Nanobody edits against an Enterococcus EF-hand domain-containing protein

Target, an EF-hand domain-containing protein from Enterococcus: MLDGQLKFLDFFLNNTIEGKENEAKEILVKSFADQETGALSLHEFKKLQEKLFPLIKPEKLNEVKVAMAHFAQSLA

Starting nanobody, numbered sequentially along the chain: QLQLVESGGGLVQAGGSMRLSCAASGSISDYVMGWHRQAPGKQRELVAAILDGNTFYDDSVKGRFTISRDNTKNTVYLQMNSLKVEDTAVYYCARYDDDDIAKKYWGQGTQVTVSS

The two are predicted to dock like this:
């Protein structure tokens, strides 16, 4: 796992609804693997977003959206 | 069709300040808004982003640049202080899509040139 991916994972999990951390981790680890192989398209990122956002603490969603914009800057 | 128009760029001496504006043709209230820059020969990079009171800054600009927004004017600002030659770039305003955050709508860009 690349260092930037580990930092983003830690950030994301700190903002995840209690009890949903393992679900979020599994989704993110798979997406990092897909990113490394070039399999993470814009379409697949939208699906990832749809799975991840419901797992975020509602009061942290906007902070996470800003961080996701940083993470996604290289995809388009 | 959203239009984003950047303004405020130009020539400035190192150590100086400059304020960029980005006027949107539609509402920006619920969207991540960002400033990106592209220096010659480099990839376009995110400089700052904002959604409500939540901000992100690239480490190279923290403490020197401030992003802000006026939702009633559909305008985003970038205040740039203590400018350095390495800040020289075309600066682009972006609105991120609300349901696909990897998708961005871009302005035409405004040139910022910092001379020593």
């Amino acid at each position: 796992m690349l260092d930037g991916q580990l930092k983003f994972l830690d950030f994301f999990l700190n903002n995840t609804i209690e009890g949903k951390e393992n679900e979020a981790k599994e989704i993110l680890v798979k997406s990092f693997a897909d990113q490394e192989t070039g399999a993470l398209s814009l379409h697949e990122f939208k699906k990832l977003q749809e799975k991840l956002f419901p797992l975020i603490k509602p009061e942290k969603l906007n902070e996470v959206k800003v961080a996701m914009a940083h993470f996604a800057q290289s995809l388009a | 069709q959203l239009q984003l128009v950047e303004s405020g760029g130009g020539l400035v001496q190192a150590g100086g300040s400059m304020r960029l504006s980005c006027a949107a043709s539609g509402s920006i209230s619920d969207y991540v808004m960002g400033w990106h820059r592209q220096a010659p020969g480099k990839q376009r990079e995110l400089v700052a982003a904002i959604l409500d009171g939540n901000t992100f800054y690239d480490d190279s600009v923290k403490g020197r640049f401030t992003i802000s927004r006026d939702n009633t004017k559909n305008t985003v600002y970038l205040q740039m202080n203590s400018l350095k030659v390495e800040d020289t770039a075309v600066y682009y305003c972006a609105r991120y899509d609300d349901d696909d955050i990897a998708k961005k709508y871009w302005g035409q860009g405004t040139q910022v040139t910092v001379s020593s």

The structures here are computed, and every effect on binding is a prediction drawn from them, not a measurement.

Binder Val32 in CDR1 rests against target Lys65, and binder Phe56 in CDR2 against target His70. Should we expect changing valine 32 to tyrosine and phenylalanine 56 to histidine to boost binding?

Result: No, expect a steep decline. The binder cannot be placed reliably. Tyrosine may crowd the target helix, or histidine may be too polar, but the effects cannot be separated.

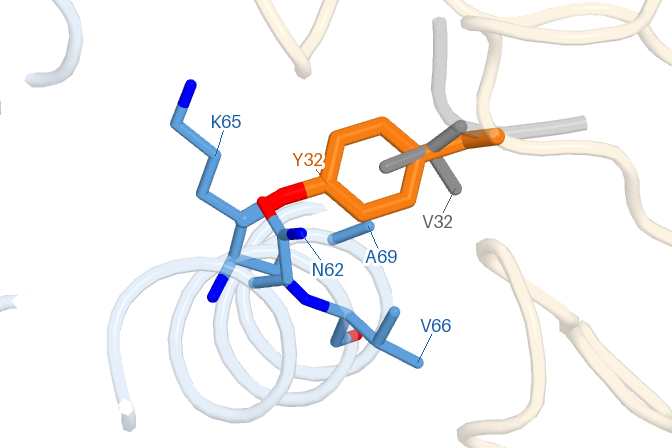
Valine 32 to tyrosine near target Lys65 and Val66, with the old side chain gray, the new one orange and target residues blue. In every panel, a dashed line is a polar contact in that particular model; the text goes by what most predictions agree on, which may be fewer bonds.

Binder Ala49 in CDR2 only grazes target Val66. What affinity change is expected from alanine 49 to arginine?

Result: A large predicted decrease, with no dependable binding arrangement. A long, charged side chain probably fits badly beside the nonpolar valine.

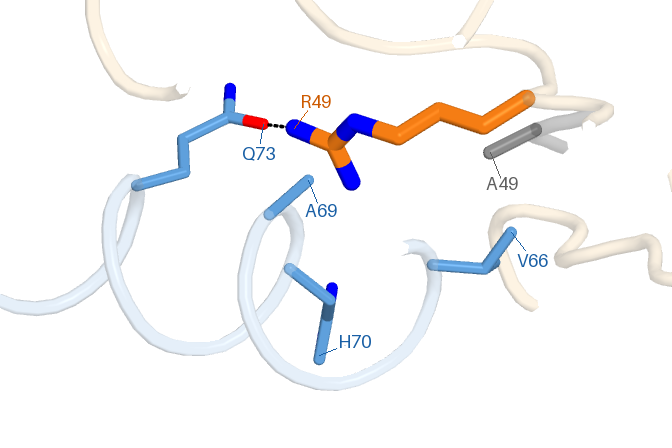
Alanine 49 to arginine near target Val66, Ala69 and His70.

In CDR3, binder Asp99 makes a backbone hydrogen bond with target Gln49, while binder Lys104 brushes target Ala72, Gln73 and Ala76. After changing aspartate 99 to threonine and lysine 104 to leucine, does the binder attach better?

Result: Yes, it is predicted to attach better, and this becomes the working design. Thr99 keeps the backbone bond, and Leu104 settles against target Gln73. In the binder framework, His36 gains contact with that glutamine while Leu46 loses its backbone bond to it. Closer packing there may explain the gain, though neither edit can be credited alone.

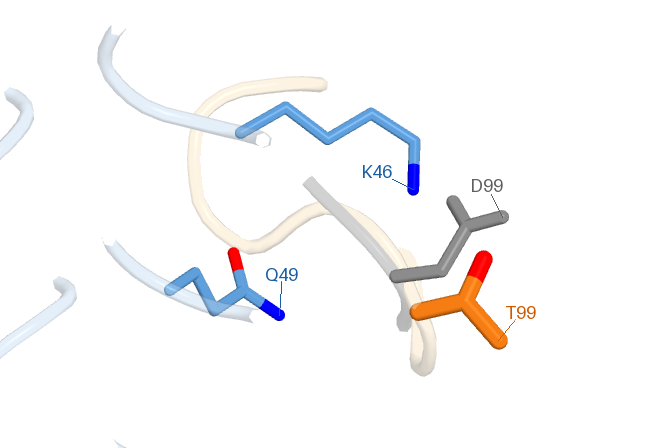
Aspartate 99 to threonine near target Lys46 and Gln49.

Binder Asp100 in CDR3 lies against target Lys46. Is changing aspartate 100 to serine a concern for binding or not?

Result: It is, as binding is predicted to fall far below that of the working design. No convincing complex forms. The negative charge may be needed to complement the lysine, although no salt bridge is established.

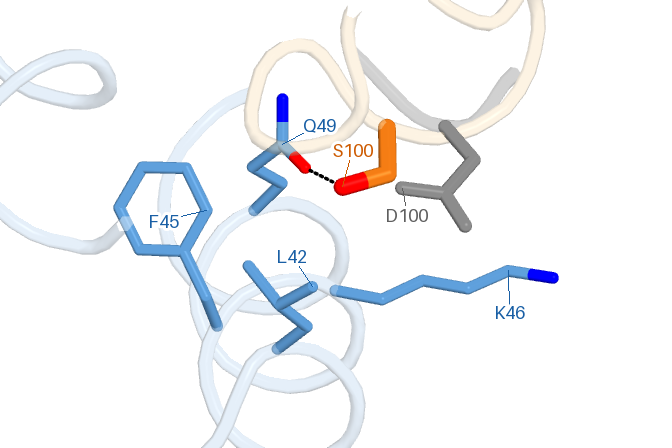
Aspartate 100 to serine near target Phe45, Lys46 and Gln49.

Binder Leu51 in CDR2 touches target Asn62 and Lys65. Does leucine 51 to aspartate tend to improve or spoil binding?

Result: It is predicted to spoil it badly, leaving the binder's position uncertain. A nearby lysine does not guarantee a home for an acid: leucine probably covers the lysine's hydrocarbon stem, where burying a charge would be costly.

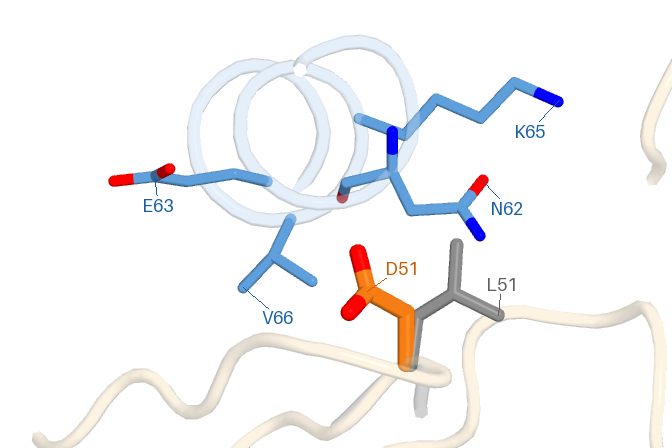
Leucine 51 to aspartate, overlaid on the earlier pose, near target Asn62 and Lys65.

In CDR3, binder Tyr96 contacts target Ala69 and Gln73, and binder Asp100 contacts target Lys46. With tyrosine 96 to leucine and aspartate 100 to tyrosine, is the design expected to keep, gain or lose binding?

Result: It is likely to lose a great deal. No trustworthy pose emerges. Losing either the ring or the negative charge could be responsible.

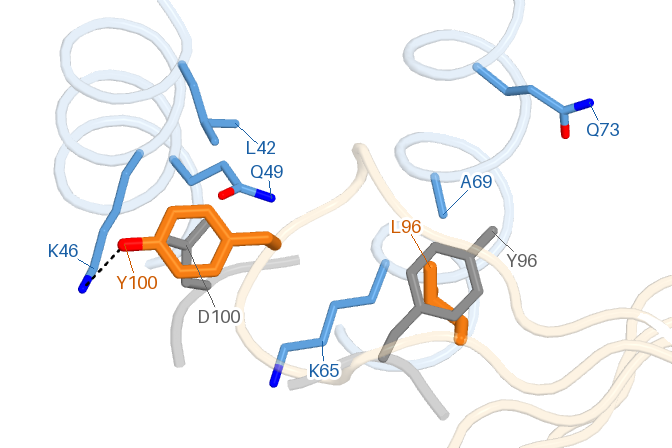
Aspartate 100 to tyrosine and tyrosine 96 to leucine near target Lys46, Ala69 and Gln73.

Binder Val32 touches target Lys65, and binder Thr99 has its backbone bond with target Gln49. Should we expect valine 32 to tyrosine with threonine 99 to tyrosine to boost binding?

Result: No, expect a sharp decline, without a settled pose. Both designs carrying Tyr32 fare badly, which suggests limited room there, but each includes a second edit.

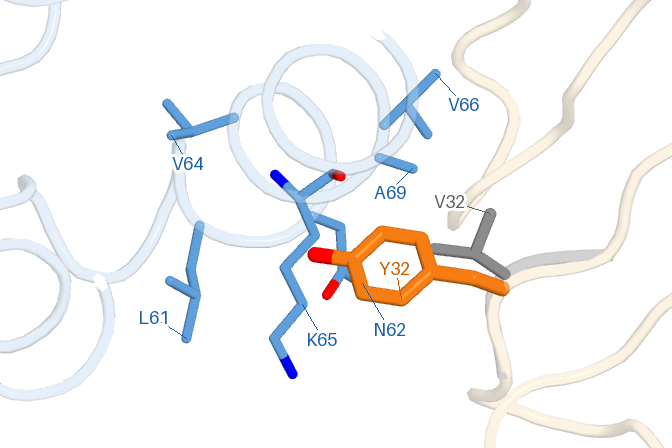
Valine 32 to tyrosine, overlaid on the earlier pose, near target Asn62, Lys65 and Val66.

Binder Val32 and Tyr96 meet the same target helix, the first at Lys65 and the second at Ala69 and Gln73. What affinity change is expected from valine 32 to threonine with tyrosine 96 to leucine?

Result: A large predicted decrease, and the new contacts are unclear. Threonine keeps valine's shape but adds a hydroxyl, while leucine offers less surface than tyrosine. Either might weaken the packing.

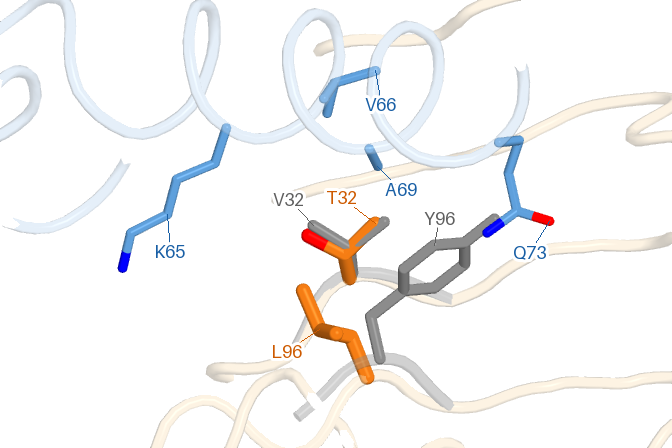
Valine 32 to threonine and tyrosine 96 to leucine, overlaid on the earlier pose, near target Lys65, Ala69 and Gln73.

Binder Ile101 in CDR3 nestles among target Phe45, Gln49, Met68 and Ala69, with a backbone hydrogen bond to Gln49. After isoleucine 101 to tryptophan, does the binder attach better?

Result: No, it is predicted to attach far less well, with no reliable fit. This largely hydrophobic space between helices is probably too tight for a double ring.

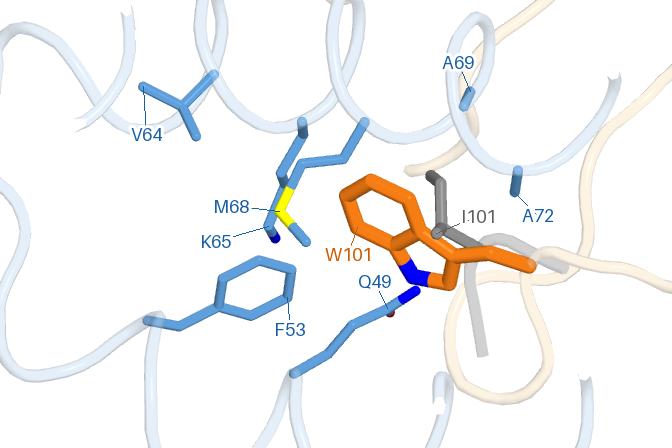
Isoleucine 101 to tryptophan near target Gln49, Phe53 and Met68.

Binder Asn54 in CDR2 sits against target Glu63. Is changing asparagine 54 to glutamine a concern for binding or not?

Result: It is, as binding is predicted to worsen greatly. Gln54 still touches target Glu63 and also reaches Asn62, so the contacts do not explain the loss.

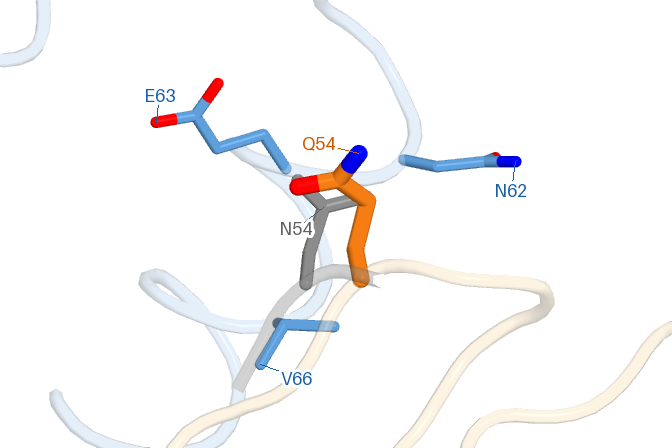
Asparagine 54 to glutamine near target Asn62, Glu63 and Val66.

Binder Asn54 meets target Glu63, and binder Leu104 meets target Gln73. Does asparagine 54 to phenylalanine with leucine 104 to aspartate tend to improve or spoil binding?

Result: The pair is predicted to spoil it severely, and the complex is too uncertain to inspect. Added bulk at position 54, a charge replacing nonpolar surface at 104, or both could be at fault.

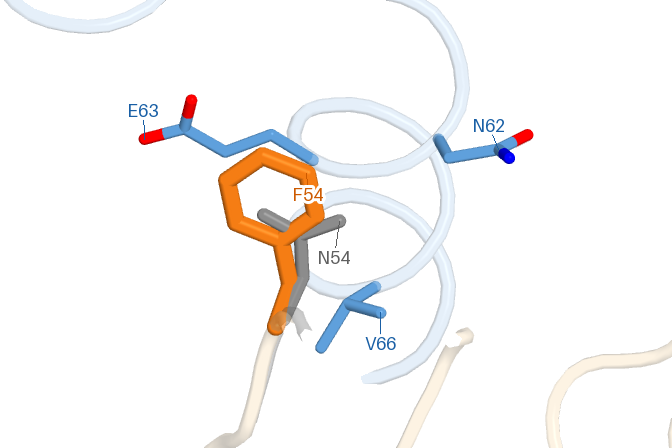
Asparagine 54 to phenylalanine, overlaid on the earlier pose, near target Asn62, Glu63 and Val66.

With binder asparagine 54 changed to methionine, at that same contact with target Glu63, is the design expected to keep, gain or lose binding?

Result: It is likely to lose heavily, with no credible pose. Glutamine, phenylalanine and methionine are all larger than asparagine, so a short polar side chain may suit this spot.

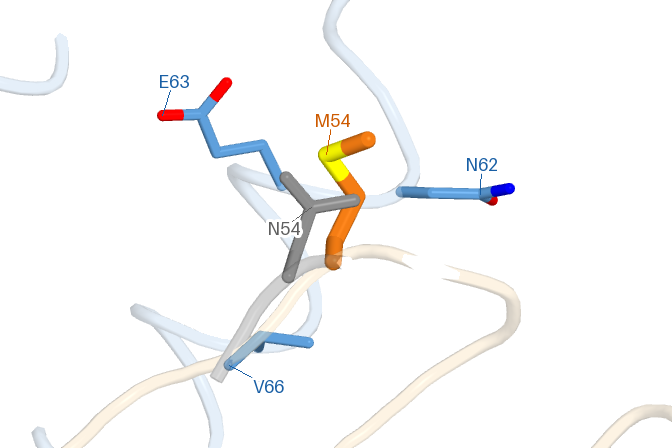
Asparagine 54 to methionine near target Asn62, Glu63 and Val66.

Binder Ile101 fills the space bounded by target Phe45, Gln49, Met68 and Ala69. Should we expect isoleucine 101 to glutamine to boost binding?

Result: No, expect a large decline. The binder finds no clear seat, plausibly because an amide must give up water to enter mostly nonpolar surroundings.

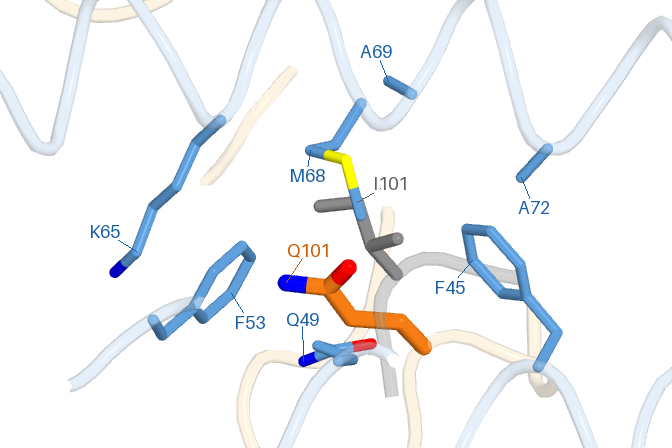
Isoleucine 101 to glutamine, overlaid on the earlier pose, near target Phe45, Gln49 and Met68.

Binder Tyr96 leans on target Ala69 and Gln73. What affinity change is expected from tyrosine 96 to alanine?

Result: A predicted decrease. Ala96 keeps only target Ala69, and the pose shifts. Binder Val32 leaves target Lys65 for Ala69 and His70, making a backbone hydrogen bond with the latter, while binder His36 and Leu46 lose target Gln73. The tyrosine appears to brace the binder's orientation along the helix.

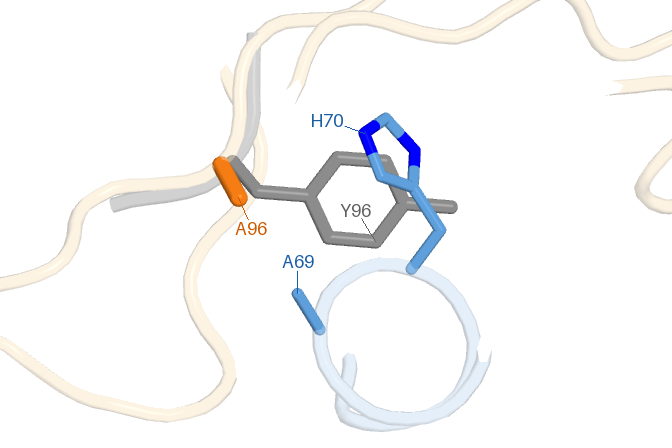
Tyrosine 96 to alanine, with the old binder overlaid on the new pose, near target Ala69 and His70.

Binder Asp52 in CDR2 hydrogen-bonds to target Asn62, and binder Tyr96 touches target Ala69 and Gln73. After aspartate 52 to glutamate and tyrosine 96 to phenylalanine, does the binder attach better?

Result: No, it is predicted to attach less well. Both new residues keep the old contacts, and binder His36 even gains a hydrogen bond to target Gln73. The contacts leave the decline unexplained, and either edit could cause it.

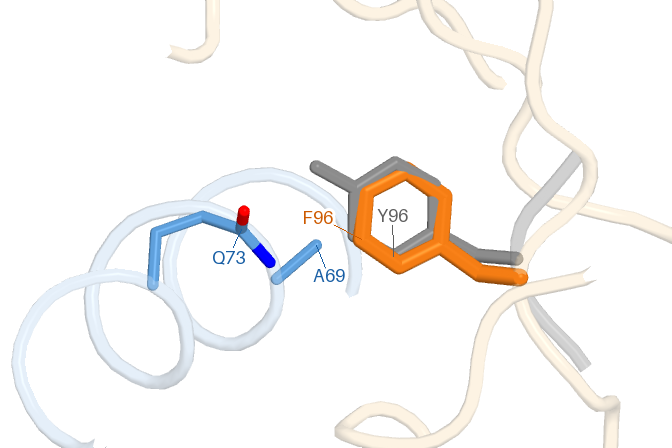
Tyrosine 96 to phenylalanine near target Ala69 and Gln73.

Binder Leu51 lies against target Asn62 and Lys65, and binder Asp100 against target Lys46. Is leucine 51 to phenylalanine with aspartate 100 to tyrosine a concern for binding or not?

Result: It is, as predicted binding is far worse and the pose is unresolved. Every design lacking Asp100 has fared poorly, consistent with a role for its charge, though Phe51 may also be too bulky.

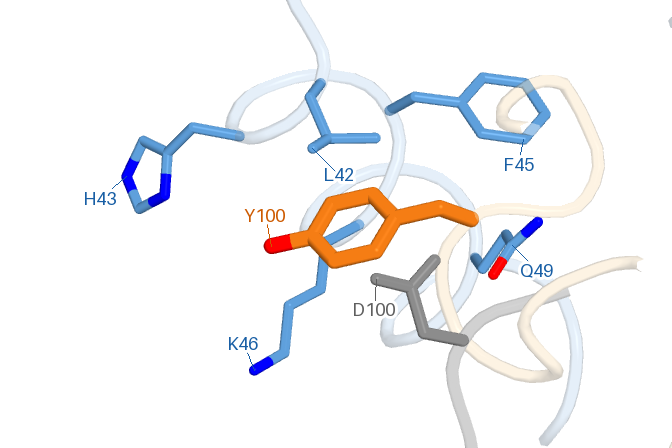
Aspartate 100 to tyrosine near target Leu42, Phe45 and Lys46.

Binder Phe56 rests against target His70. Does phenylalanine 56 to leucine tend to improve or spoil binding?

Result: It is predicted to weaken it. Leu56 retains target His70 and adds Val66, yet a branched side chain may match the histidine less well than a flat, nonpolar ring does.

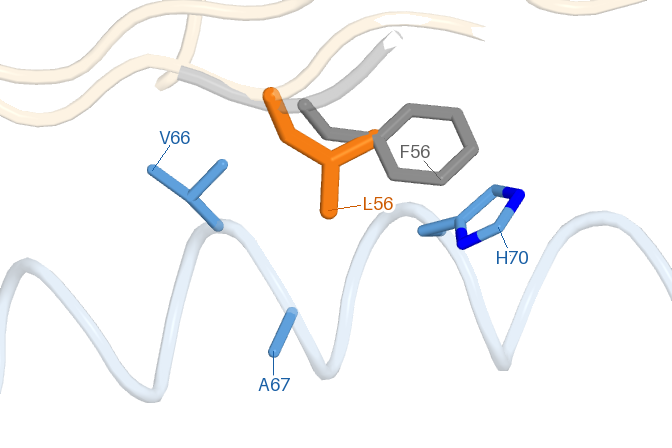
Phenylalanine 56 to leucine near target Val66, Ala67 and His70.

With binder phenylalanine 56 changed to asparagine, again opposite target His70, is the design expected to keep, gain or lose binding?

Result: It is likely to lose binding strength. Asn56 touches target Val66 but no longer His70, which also suggests that the phenyl ring supplies useful surface.

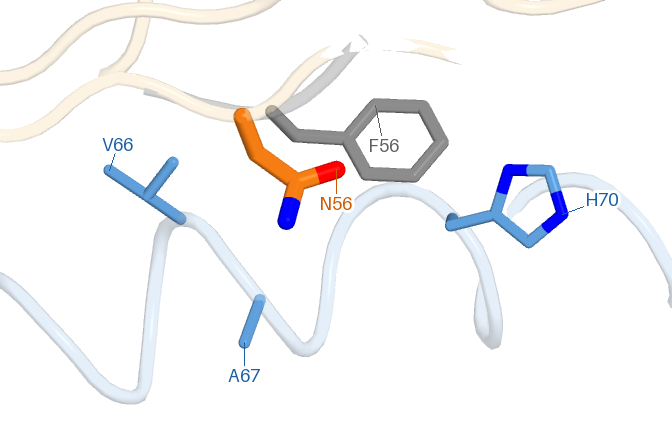
Phenylalanine 56 to asparagine near target Val66, Ala67 and His70.

Binder Ile101 contacts target Phe45, Met68, Ala69 and Gln49, the last also through a backbone hydrogen bond. Should we expect isoleucine 101 to leucine to boost binding?

Result: Yes, a boost is likely, and the edit joins the working design. Leu101 keeps the bond and the contacts with target Gln49 and Met68, while trading Phe45 and Ala69 for Phe53 and Lys65. Moving the branch point probably improves the fit at the same size and similar hydrophobicity.

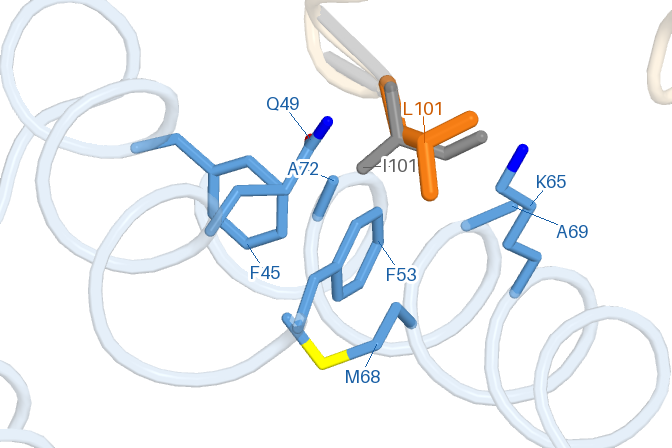
Isoleucine 101 to leucine near target Gln49, Phe53, Lys65 and Met68.

The best design carries aspartate 99 to threonine, isoleucine 101 to leucine and lysine 104 to leucine. It is predicted to bind far better than the start, with moderate confidence in the modelled interface.

Final sequence: QLQLVESGGGLVQAGGSMRLSCAASGSISDYVMGWHRQAPGKQRELVAAILDGNTFYDDSVKGRFTISRDNTKNTVYLQMNSLKVEDTAVYYCARYDDTDLAKLYWGQGTQVTVSS

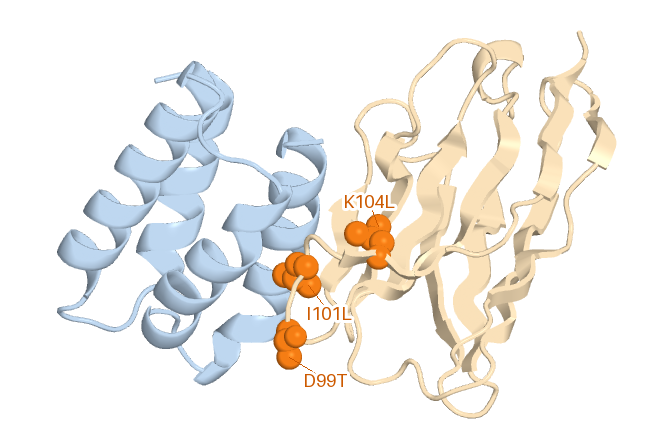
The final complex, with the target pale blue, the binder pale orange and side chains that differ from the start as orange spheres.

Against this helical surface, the predictions favor a medium-sized aliphatic side chain at binder position 101, with leucine ahead of isoleucine and both far ahead of bulky tryptophan or polar glutamine. Around it, binder positions 99 and 101 make backbone bonds with target Gln49, binder Ala102 meets target Leu42 and Phe45, and acidic Asp100 is favored beside target Lys46. Binder Thr99 and Leu104 are supported only as a pair.

Along the target helix from Asn62 to Gln73, the predictions favor keeping the binder's aromatic Tyr96 at target Ala69 and Phe56 at target His70, nonpolar Leu51 at target Lys65, and short, polar Asn54 at target Glu63. Binder Val32 and Asp52 also seem worth keeping, though they are edited only in pairs, and framework His36 and Leu46 add contact with target Gln73. The predictions argue against arginine in place of the binder's small Ala49, an acid at 51, larger residues at 54, and removal of the rings at 56 and 96, even when the replacement touches more of the target.